Engineer: The target is a ThiS family protein from Planctomycetaceae: MSTAIRVHIPASLRKLTDGISDVEVDAATVREVVIELDRRFPRIGDRLIEDDRLKQGVAVAVNSRLCATGLATPVPPGAEVQFVPALAGG

The starting antibody Fv, numbered sequentially along its heavy (HC) and light (LC) chains, is: VH: QVQLVQSGGGVVQPRRSLRLSCAASGFTFSDYDMHWVRQAPGKGLEWVAVIEDDGSEKYYADSVKGRFTVSRDNSKNTLYLQMNSLRAEDTSVYYCARDLTPSADAVIEDHGLGTWGQGTLVTVSS VL: QPVLTQPPSASGSPGQRVTISCSGSSSNIGADEVNWYQQLPGTAPKLLIYSFFVRPSGVPDRFSGSKSGTSASLAISGLQSEDEAVYYCAAEDDSLGEVQVFGGGTKLTVL

The two are predicted to dock like this:
């Protein structure tokens, strides 16, 4: 299944994944990625989502490009997804 | 908009002191750990020091420990490096830099250096 | 020797792909996030890649990062003359009291 989404788990969240650094999920949006991660790793969703949005200070990258649309961001088949610190500016 | 503007460099004799300043604007200064990094002429980058967002903890490279003091004044949005007992090998361009991750709300951490000052040259020579 | 090891130089022709390695240990690259910095001649370093993989806004798609165990790599595809710079990897090192460490830098020449 070459359409699976590869999710790179940042070092700061790996206590919740028992040290697993990469996970494959079936998803079409960032929201669905978080839902699938939370299903596998209890409480990881609480670290990523607050008030139906990405938590303050959390950003998402799809294929290494930061995405402004947060949870609604489409995730193409076979994409890589990373949750990273939001870069505060201006 | 995010800016770090440095001052205080110059030429000094060995065993003397110098204080560097780094003025921050365009972000909430008190939310971020701040770093000093130096680069000797023609050489690579060397991390020097970090001070936590509230000033409560400070860490130094072994090469400067006991001689340099990092400090901050959050009411003035300013970071300082006090350099005492200067040696010829301290000759470098000194950069201040902001940590990527705000300390208080860091869910995901990366302690990279997202914004750098322009650098200030310190030359220690007789 | 720097805690993180990079080749001192790399080169490529315009349009080519070049890869710069960064070798570390379980106490730095194996445990923490890696950043890459670009230093153009006469300028301050600039954050190029953070968290091993991610480009800040304004960094072209032809820059990419990867990791394997205790090593990280920076790849530059579609090489351009303005890519001529020194590239540094960096990470926190837990064994040194959570000290930031830099690689020795790789001077990239575009032929």
């Amino acid at each position: 299944m070459s359409t699976a989404i590869r999710v790179h788990i940042p070092a700061s969240l790996r206590k919740l994944t028992d040290g697993i650094s990469d996970v494959e999920v079936d998803a079409a949006t960032v929201r669905e990625v978080v839902i699938e991660l939370d299903r596998r790793f209890p409480r990881i969703g609480d670290r990523l989502i607050e008030d139906d949005r990405l938590k303050q200070g959390v950003a998402v990258a799809v294929n290494s490009r930061l995405c402004a649309t947060g949870l609604a961001t489409p995730v193409p088949p076979g994409a890589e997804v990373q949750f990273v610190p939001a870069l505060a500016g201006g | 908009q995010v800016q770090l503007v440095q001052s205080g460099g110059g030429v000094v004799q060995p065993r003397r002191s110098l204080r560097l300043s780094c003025a921050a604007s365009g972000f909430t200064f008190s939310d971020y750990d701040m770093h000093w990094v130096r680069q000797a002429p023609g050489k690579g980058l060397e991390w020097v020091a970090v001070i936590e967002d509230d000033g409560s903890e400070k860490y130094y490279a072994d090469s400067v420990k006991g001689r340099f003091t990092v400090s901050r004044d959050n009411s003035k949005n300013t970071l300082y490096l006090q350099m005492n007992s200067l040696r010829a090998e301290d000759t470098s361009v000194y950069y201040c830099a902001r940590d990527l991750t705000p300390s208080a709300d860091a869910v995901i951490e990366d302690h990279g250096l997202g914004t750098w000052g322009q650098g200030t040259l310190v030359t220690v020579s007789s | 020797q720097p805690v993180l090891t990079q080749p001192p130089s790399a080169s490529g022709s315009p349009g080519q792909r070049v890869t710069i390695s960064c070798s570390g240990s379980s106490s730095n690259i194996g445990a923490d996030e890696v950043n890459w910095y670009q230093q153009l001649p006469g300028t301050a370093p600039k954050l190029l890649i953070y968290s091993f993989f991610v480009r800040p806004s304004g960094v072209p798609d032809r820059f990419s990062g990867s990791k394997s165990g205790t090593s990280a790599s920076l790849a530059i595809s579609g090489l351009q003359s303005e890519d001529e710079a020194v590239y540094y990897c960096a990470a926190e090192d837990d064994s040194l009291g959570e000290v930031q460490v830099f690689g020795g830098g790789t001077k990239l020449t575009v032929l």

Analyst: All structures and binding outcomes here are computed, and none is measured.

Engineer: The first trial is HC I108W. What happens?

Analyst: It is expected to reduce affinity. Ile108, in CDR-H3, rests against a hydrophobic patch formed by the target's Pro10, Val58, Phe83, Val84 and Pro85. With tryptophan, no reliable binding pose emerges. The indole may be too bulky, and the starting design remains the reference.

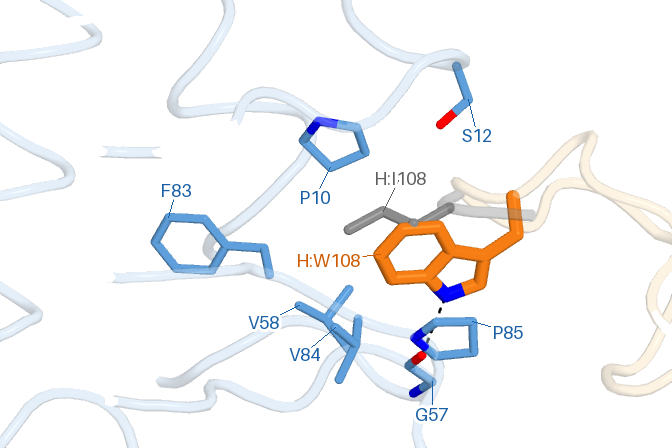
HC I108W near target Pro10, Val58 and Phe83 to Pro85, with the old side chain gray, the new one orange and target residues blue. Here and below, any dashes link polar atoms that lie close in one sampled model; the text counts only contacts that most of the models share.

Engineer: What about LC Y50R?

Analyst: The modelled interaction gets much weaker. This framework tyrosine lies against target Val84 and Leu87 and hydrogen-bonds to the Pro85 backbone. The arginine variant cannot be placed with confidence, but a charge plausibly suits those nonpolar neighbours poorly. The mutation is dropped.

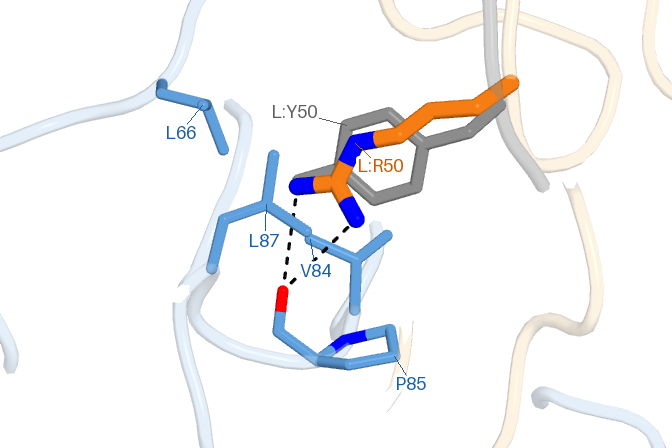
LC Y50R with target Leu66, Val84, Pro85 and Leu87.

Engineer: And HC Y32I, in CDR-H1?

Analyst: That is predicted to be beneficial. Tyrosine only grazes target Ala88, whereas isoleucine packs against it, as HC Arg98 now does too. A smaller aliphatic side chain may let the target's tail settle closer. This becomes the reference.

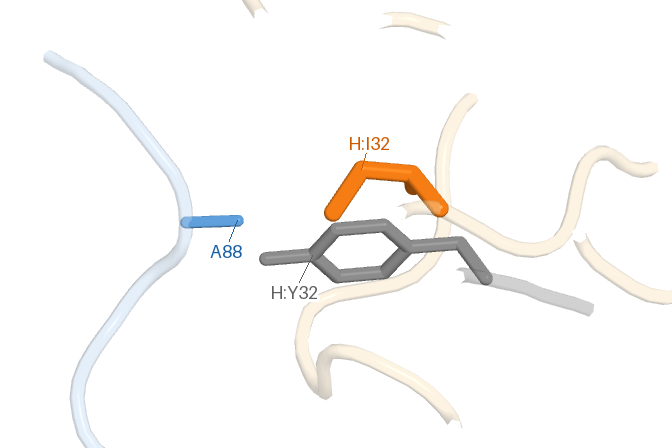
HC Y32I beside target Ala88.

Engineer: How does LC Y50M fare on that background?

Analyst: It is expected to enhance affinity greatly. Methionine keeps the contact with target Val84 but gives up Leu87, and HC Arg98 leaves Ala88. Meanwhile LC Val54 gains packing on Val84, and HC Glu109 on Ser12. A flexible, uncharged chain may fit this nonpolar surface better than a rigid ring. Met50 is carried forward.

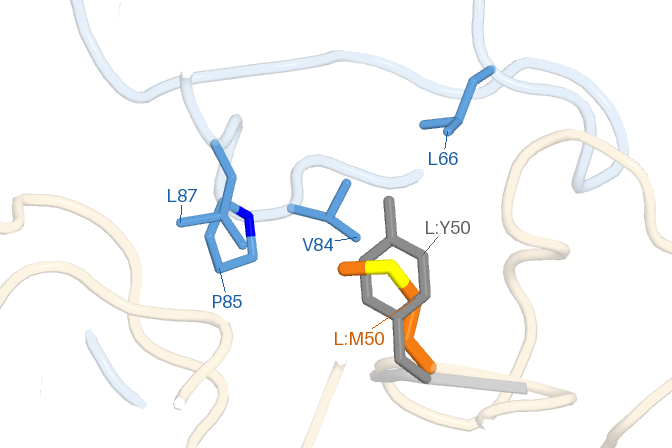
LC Y50M with target Leu66, Val84, Pro85 and Leu87.

Engineer: Next comes HC L100Y + LC A31L.

Analyst: The pair is predicted to be deleterious. In CDR-H3, Tyr100 adds target Pro85 to leucine's contact with Leu87. In CDR-L1, Leu31 only brushes target Ala11 and Arg14, as alanine does. LC Glu33 gains packing on Ala11, while HC Glu109 loses it on Ser12. This trial cannot apportion the blame, and neither mutation is kept.

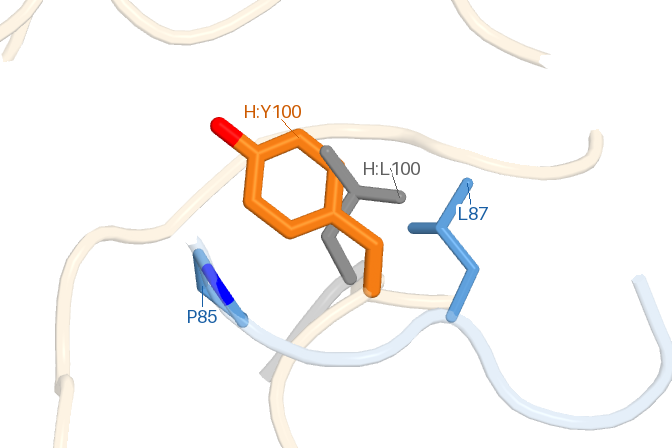
HC L100Y with target Pro85 and Leu87.

Engineer: What does LC P56L do?

Analyst: It is predicted to be neutral. This CDR-L2 position trades a glancing touch on target Leu66 for one on Leu87, and LC Met50 picks up Leu66. The side chain seems too peripheral to matter much, so proline stays.

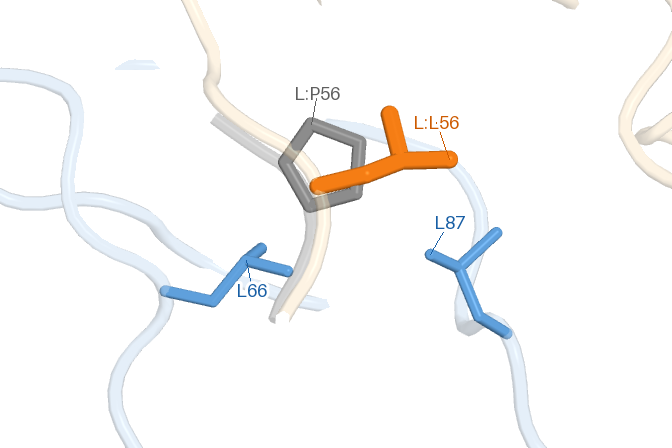
LC P56L near target Leu66 and Leu87.

Engineer: And HC L113F + LC A31L?

Analyst: The modelled interaction gets stronger. The LC Leu31 backbone now hydrogen-bonds to target Arg14, while CDR-H3 position 113 has no lasting target contact as either residue. HC Pro102 gains packing on target Gly57 and Pro85, and LC Glu33 on His8, though HC Glu109 loses its packing on Ser12. The loops may be settling differently, but neither mutation can take sole credit. Both enter the reference.

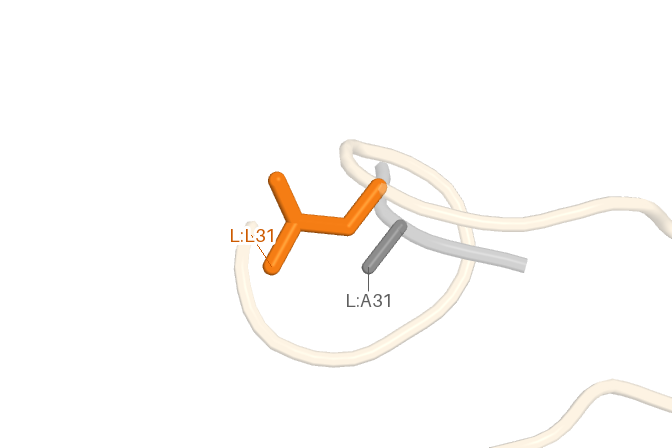
LC A31L, with no target residue close enough to be drawn.

Engineer: What is the outcome for HC I32M + HC L100Y?

Analyst: Together they are expected to reduce affinity sharply. In the current reference, Ile32 no longer holds a steady contact and Leu100 only skims target Pro85 to Leu87. Met32 reaches Ala88, Tyr100 presses on Pro85 and Leu87, and HC Val107 gains contacts with target Arg47 and Val58. However, HC Pro102 loses Gly57 and Pro85, so the new packing may come at the cost of the loop's fit. The reference stands.

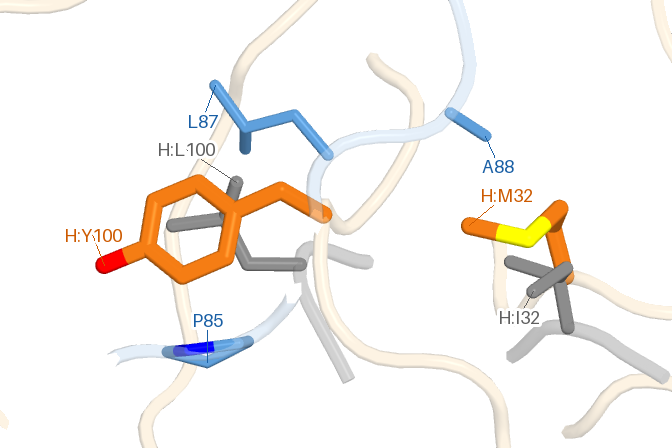
HC I32M + HC L100Y with target Pro85, Leu87 and Ala88.

Engineer: How about HC L100Y + HC D110N?

Analyst: This is predicted to be strongly deleterious. Asn110, in CDR-H3, lies against target Pro85 just as aspartate does, and Tyr100 again meets Pro85 and Leu87. HC Arg98 and Thr101 gain contacts, but HC Pro102 loses both partners and LC Leu31 loses its bond to target Arg14. Those losses may outweigh the gains, and the pair is set aside.

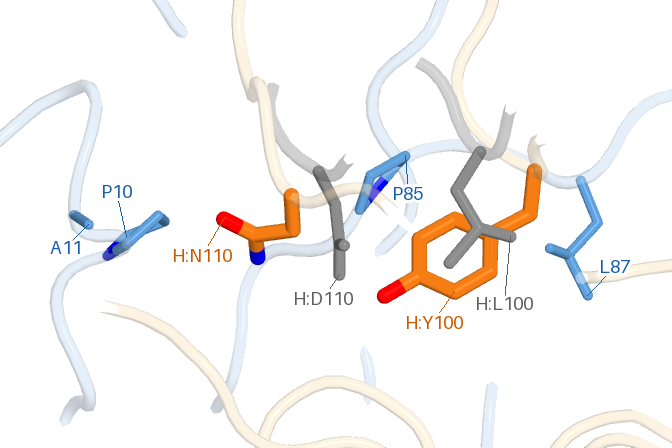
HC L100Y + HC D110N with target Pro10, Ala11, Pro85 and Leu87.

Engineer: Then HC I108L + LC S51W?

Analyst: The modelled interaction gets weaker. Leu108 keeps most of isoleucine's patch but swaps target Pro10 for Leu13. In CDR-L2, Ser51 hardly reaches target His8 and Val84, whereas Trp51 covers Val84, Pro85 and Leu87 and bonds to Gln82 through its backbone. The pose shifts, adding contacts with the target's tail but costing HC Pro102 its packing and HC Val107 its backbone bond to Ser12. Either mutation could be responsible, and neither is retained.

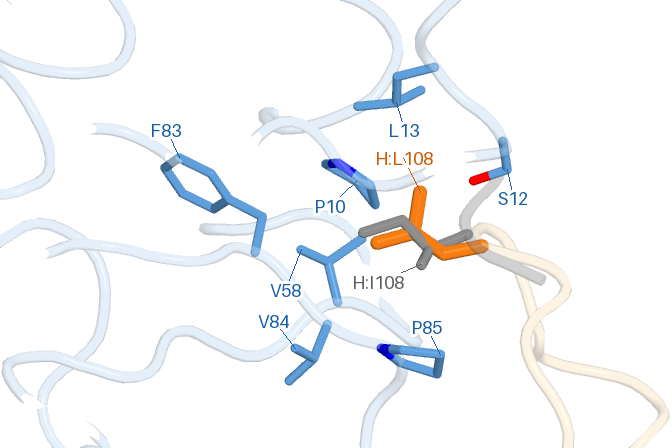
HC I108L with target Pro10, Leu13, Val58 and Phe83 to Pro85.

Engineer: What does HC L100Y do alone?

Analyst: By itself, it is expected to reduce affinity. Tyrosine turns leucine's light touch into packing on target Pro85, Leu87 and Ala88. HC Pro102 moves from Gly57 and Pro85 to Leu87, and HC Asp110 loses Pro85. The ring probably disturbs the seating of CDR-H3, which fits the predicted setback in every trial containing it. Leucine stays.

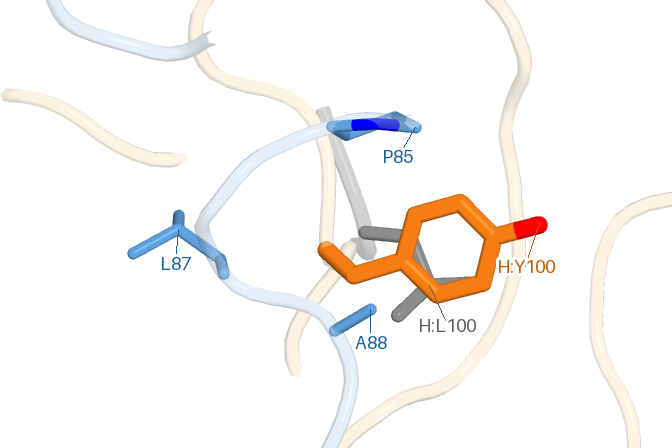
HC L100Y against target Pro85, Leu87 and Ala88.

Engineer: And HC D110N alone?

Analyst: The modelled interaction is essentially unchanged. Both side chains pack on target Pro85, so the charge looks dispensable. LC Leu31, Glu33 and Lys67 lose contacts with target Arg14, His8 and Ser21, respectively, at no evident cost. The single mutations therefore do not fully explain the large predicted drop when this one accompanies HC L100Y. Asp110 remains.

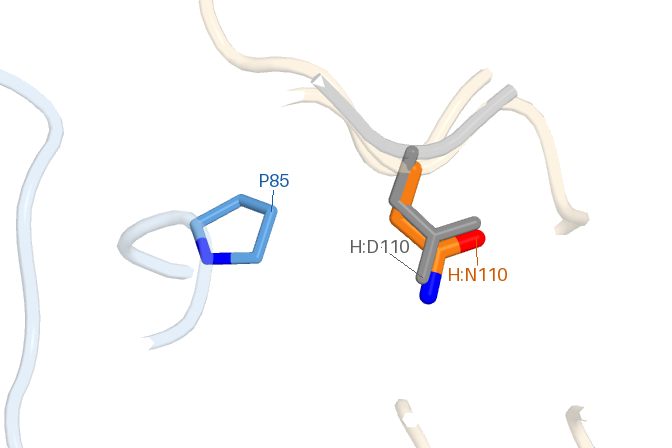
HC D110N beside target Pro85.

Engineer: What happens with LC S51N?

Analyst: The mutation is predicted to be deleterious. Asparagine packs on target Val84, which serine only grazes, and the contacts show no loss to explain the result. A larger polar group may be costly to bury against valine. Serine is kept.

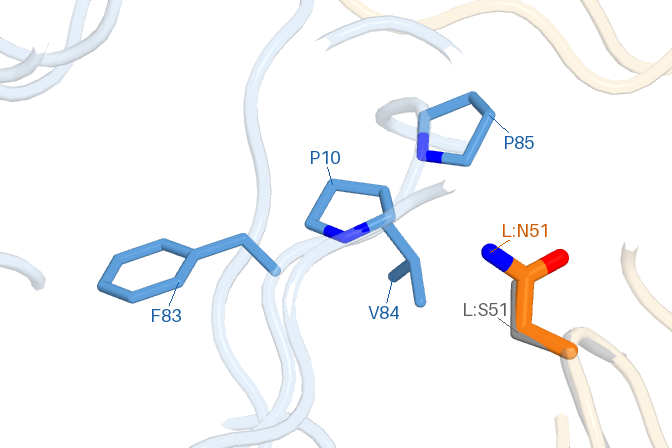
LC S51N near target Pro10, Phe83, Val84 and Pro85.

Engineer: And LC M50L?

Analyst: Leucine is expected to reduce affinity. Methionine touches target Val84 and Leu87 in this reference, while leucine touches Val84 and Ala88. HC Val107 and Glu109 gain packing, but HC Pro102 loses Gly57 and Pro85, and LC Glu33 loses packing on His8. Hydrophobicity alone seems insufficient, and methionine's unbranched shape may matter. Met50 stays.

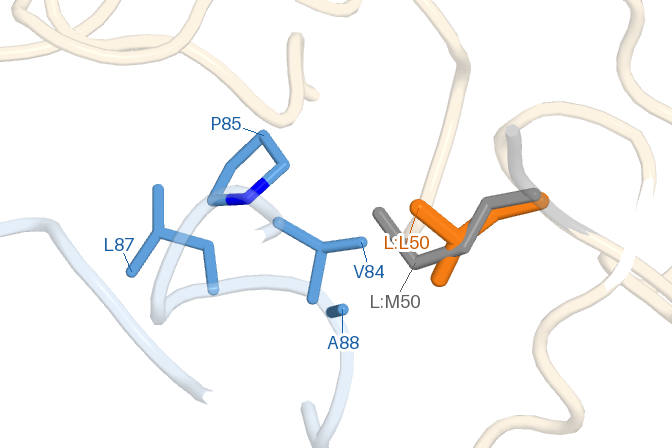
LC M50L with target Val84, Pro85, Leu87 and Ala88.

Engineer: How does LC L31M compare?

Analyst: It is predicted to be neutral. The backbone bond to target Arg14 gives way to faint contact with Ala11 and Arg14, suggesting that this bond contributes little. The reference keeps leucine.

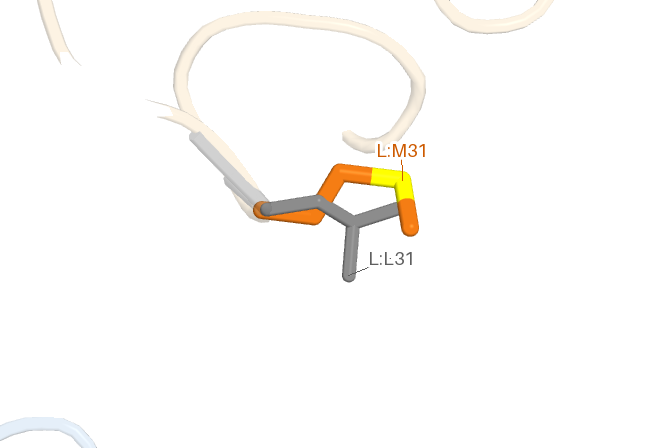
LC L31M, with no target residue near enough to be shown.

Engineer: Which design comes out best overall?

Analyst: The one carrying HC Y32I + HC L113F + LC A31L + LC Y50M. Its modelled interaction is much stronger than the starting design's, and its interface is predicted with confidence.

Its sequence is: VH: QVQLVQSGGGVVQPRRSLRLSCAASGFTFSDIDMHWVRQAPGKGLEWVAVIEDDGSEKYYADSVKGRFTVSRDNSKNTLYLQMNSLRAEDTSVYYCARDLTPSADAVIEDHGFGTWGQGTLVTVSS VL: QPVLTQPPSASGSPGQRVTISCSGSSSNIGLDEVNWYQQLPGTAPKLLIMSFFVRPSGVPDRFSGSKSGTSASLAISGLQSEDEAVYYCAAEDDSLGEVQVFGGGTKLTVL

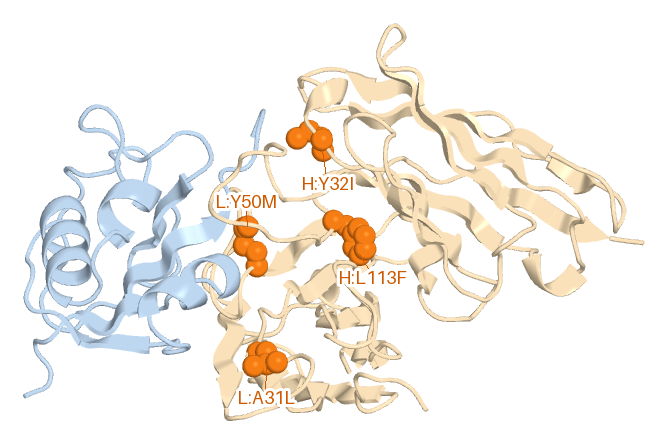
The whole final complex, with the target pale blue, the binder pale orange and side chains that differ from the start as orange spheres.

Engineer: So what does this target want from a binder?

Analyst: The predictions favor well-fitted nonpolar side chains around target Val84 and Pro85. That means isoleucine at HC 108, which also reaches Pro10, Val58 and Phe83, and methionine at LC 50, against Val84 and Leu87. HC Pro102 on Gly57 and Pro85 often loses its hold in variants predicted to be weaker. Isoleucine is preferred to tyrosine at HC 32, and HC Phe113 with LC Leu31 is supported only as a pair.

Around that core, CDR-H3 backbone groups bond to target Ser12, LC Phe53 to Arg55 engage Ser64 and nearby residues, and LC Glu33, Asp61 and Lys67 pair with target Arg14, Arg65 and Asp22. No trial mutates those LC residues, so their importance is untested. LC 31, LC 56 and HC 110 tolerate the substitutions tried alone.

The predictions argue against tryptophan at HC 108, tyrosine at HC 100, arginine or leucine in place of LC Met50, and asparagine at LC 51. They favor keeping CDR-H3 seated over adding bulk to gain contacts.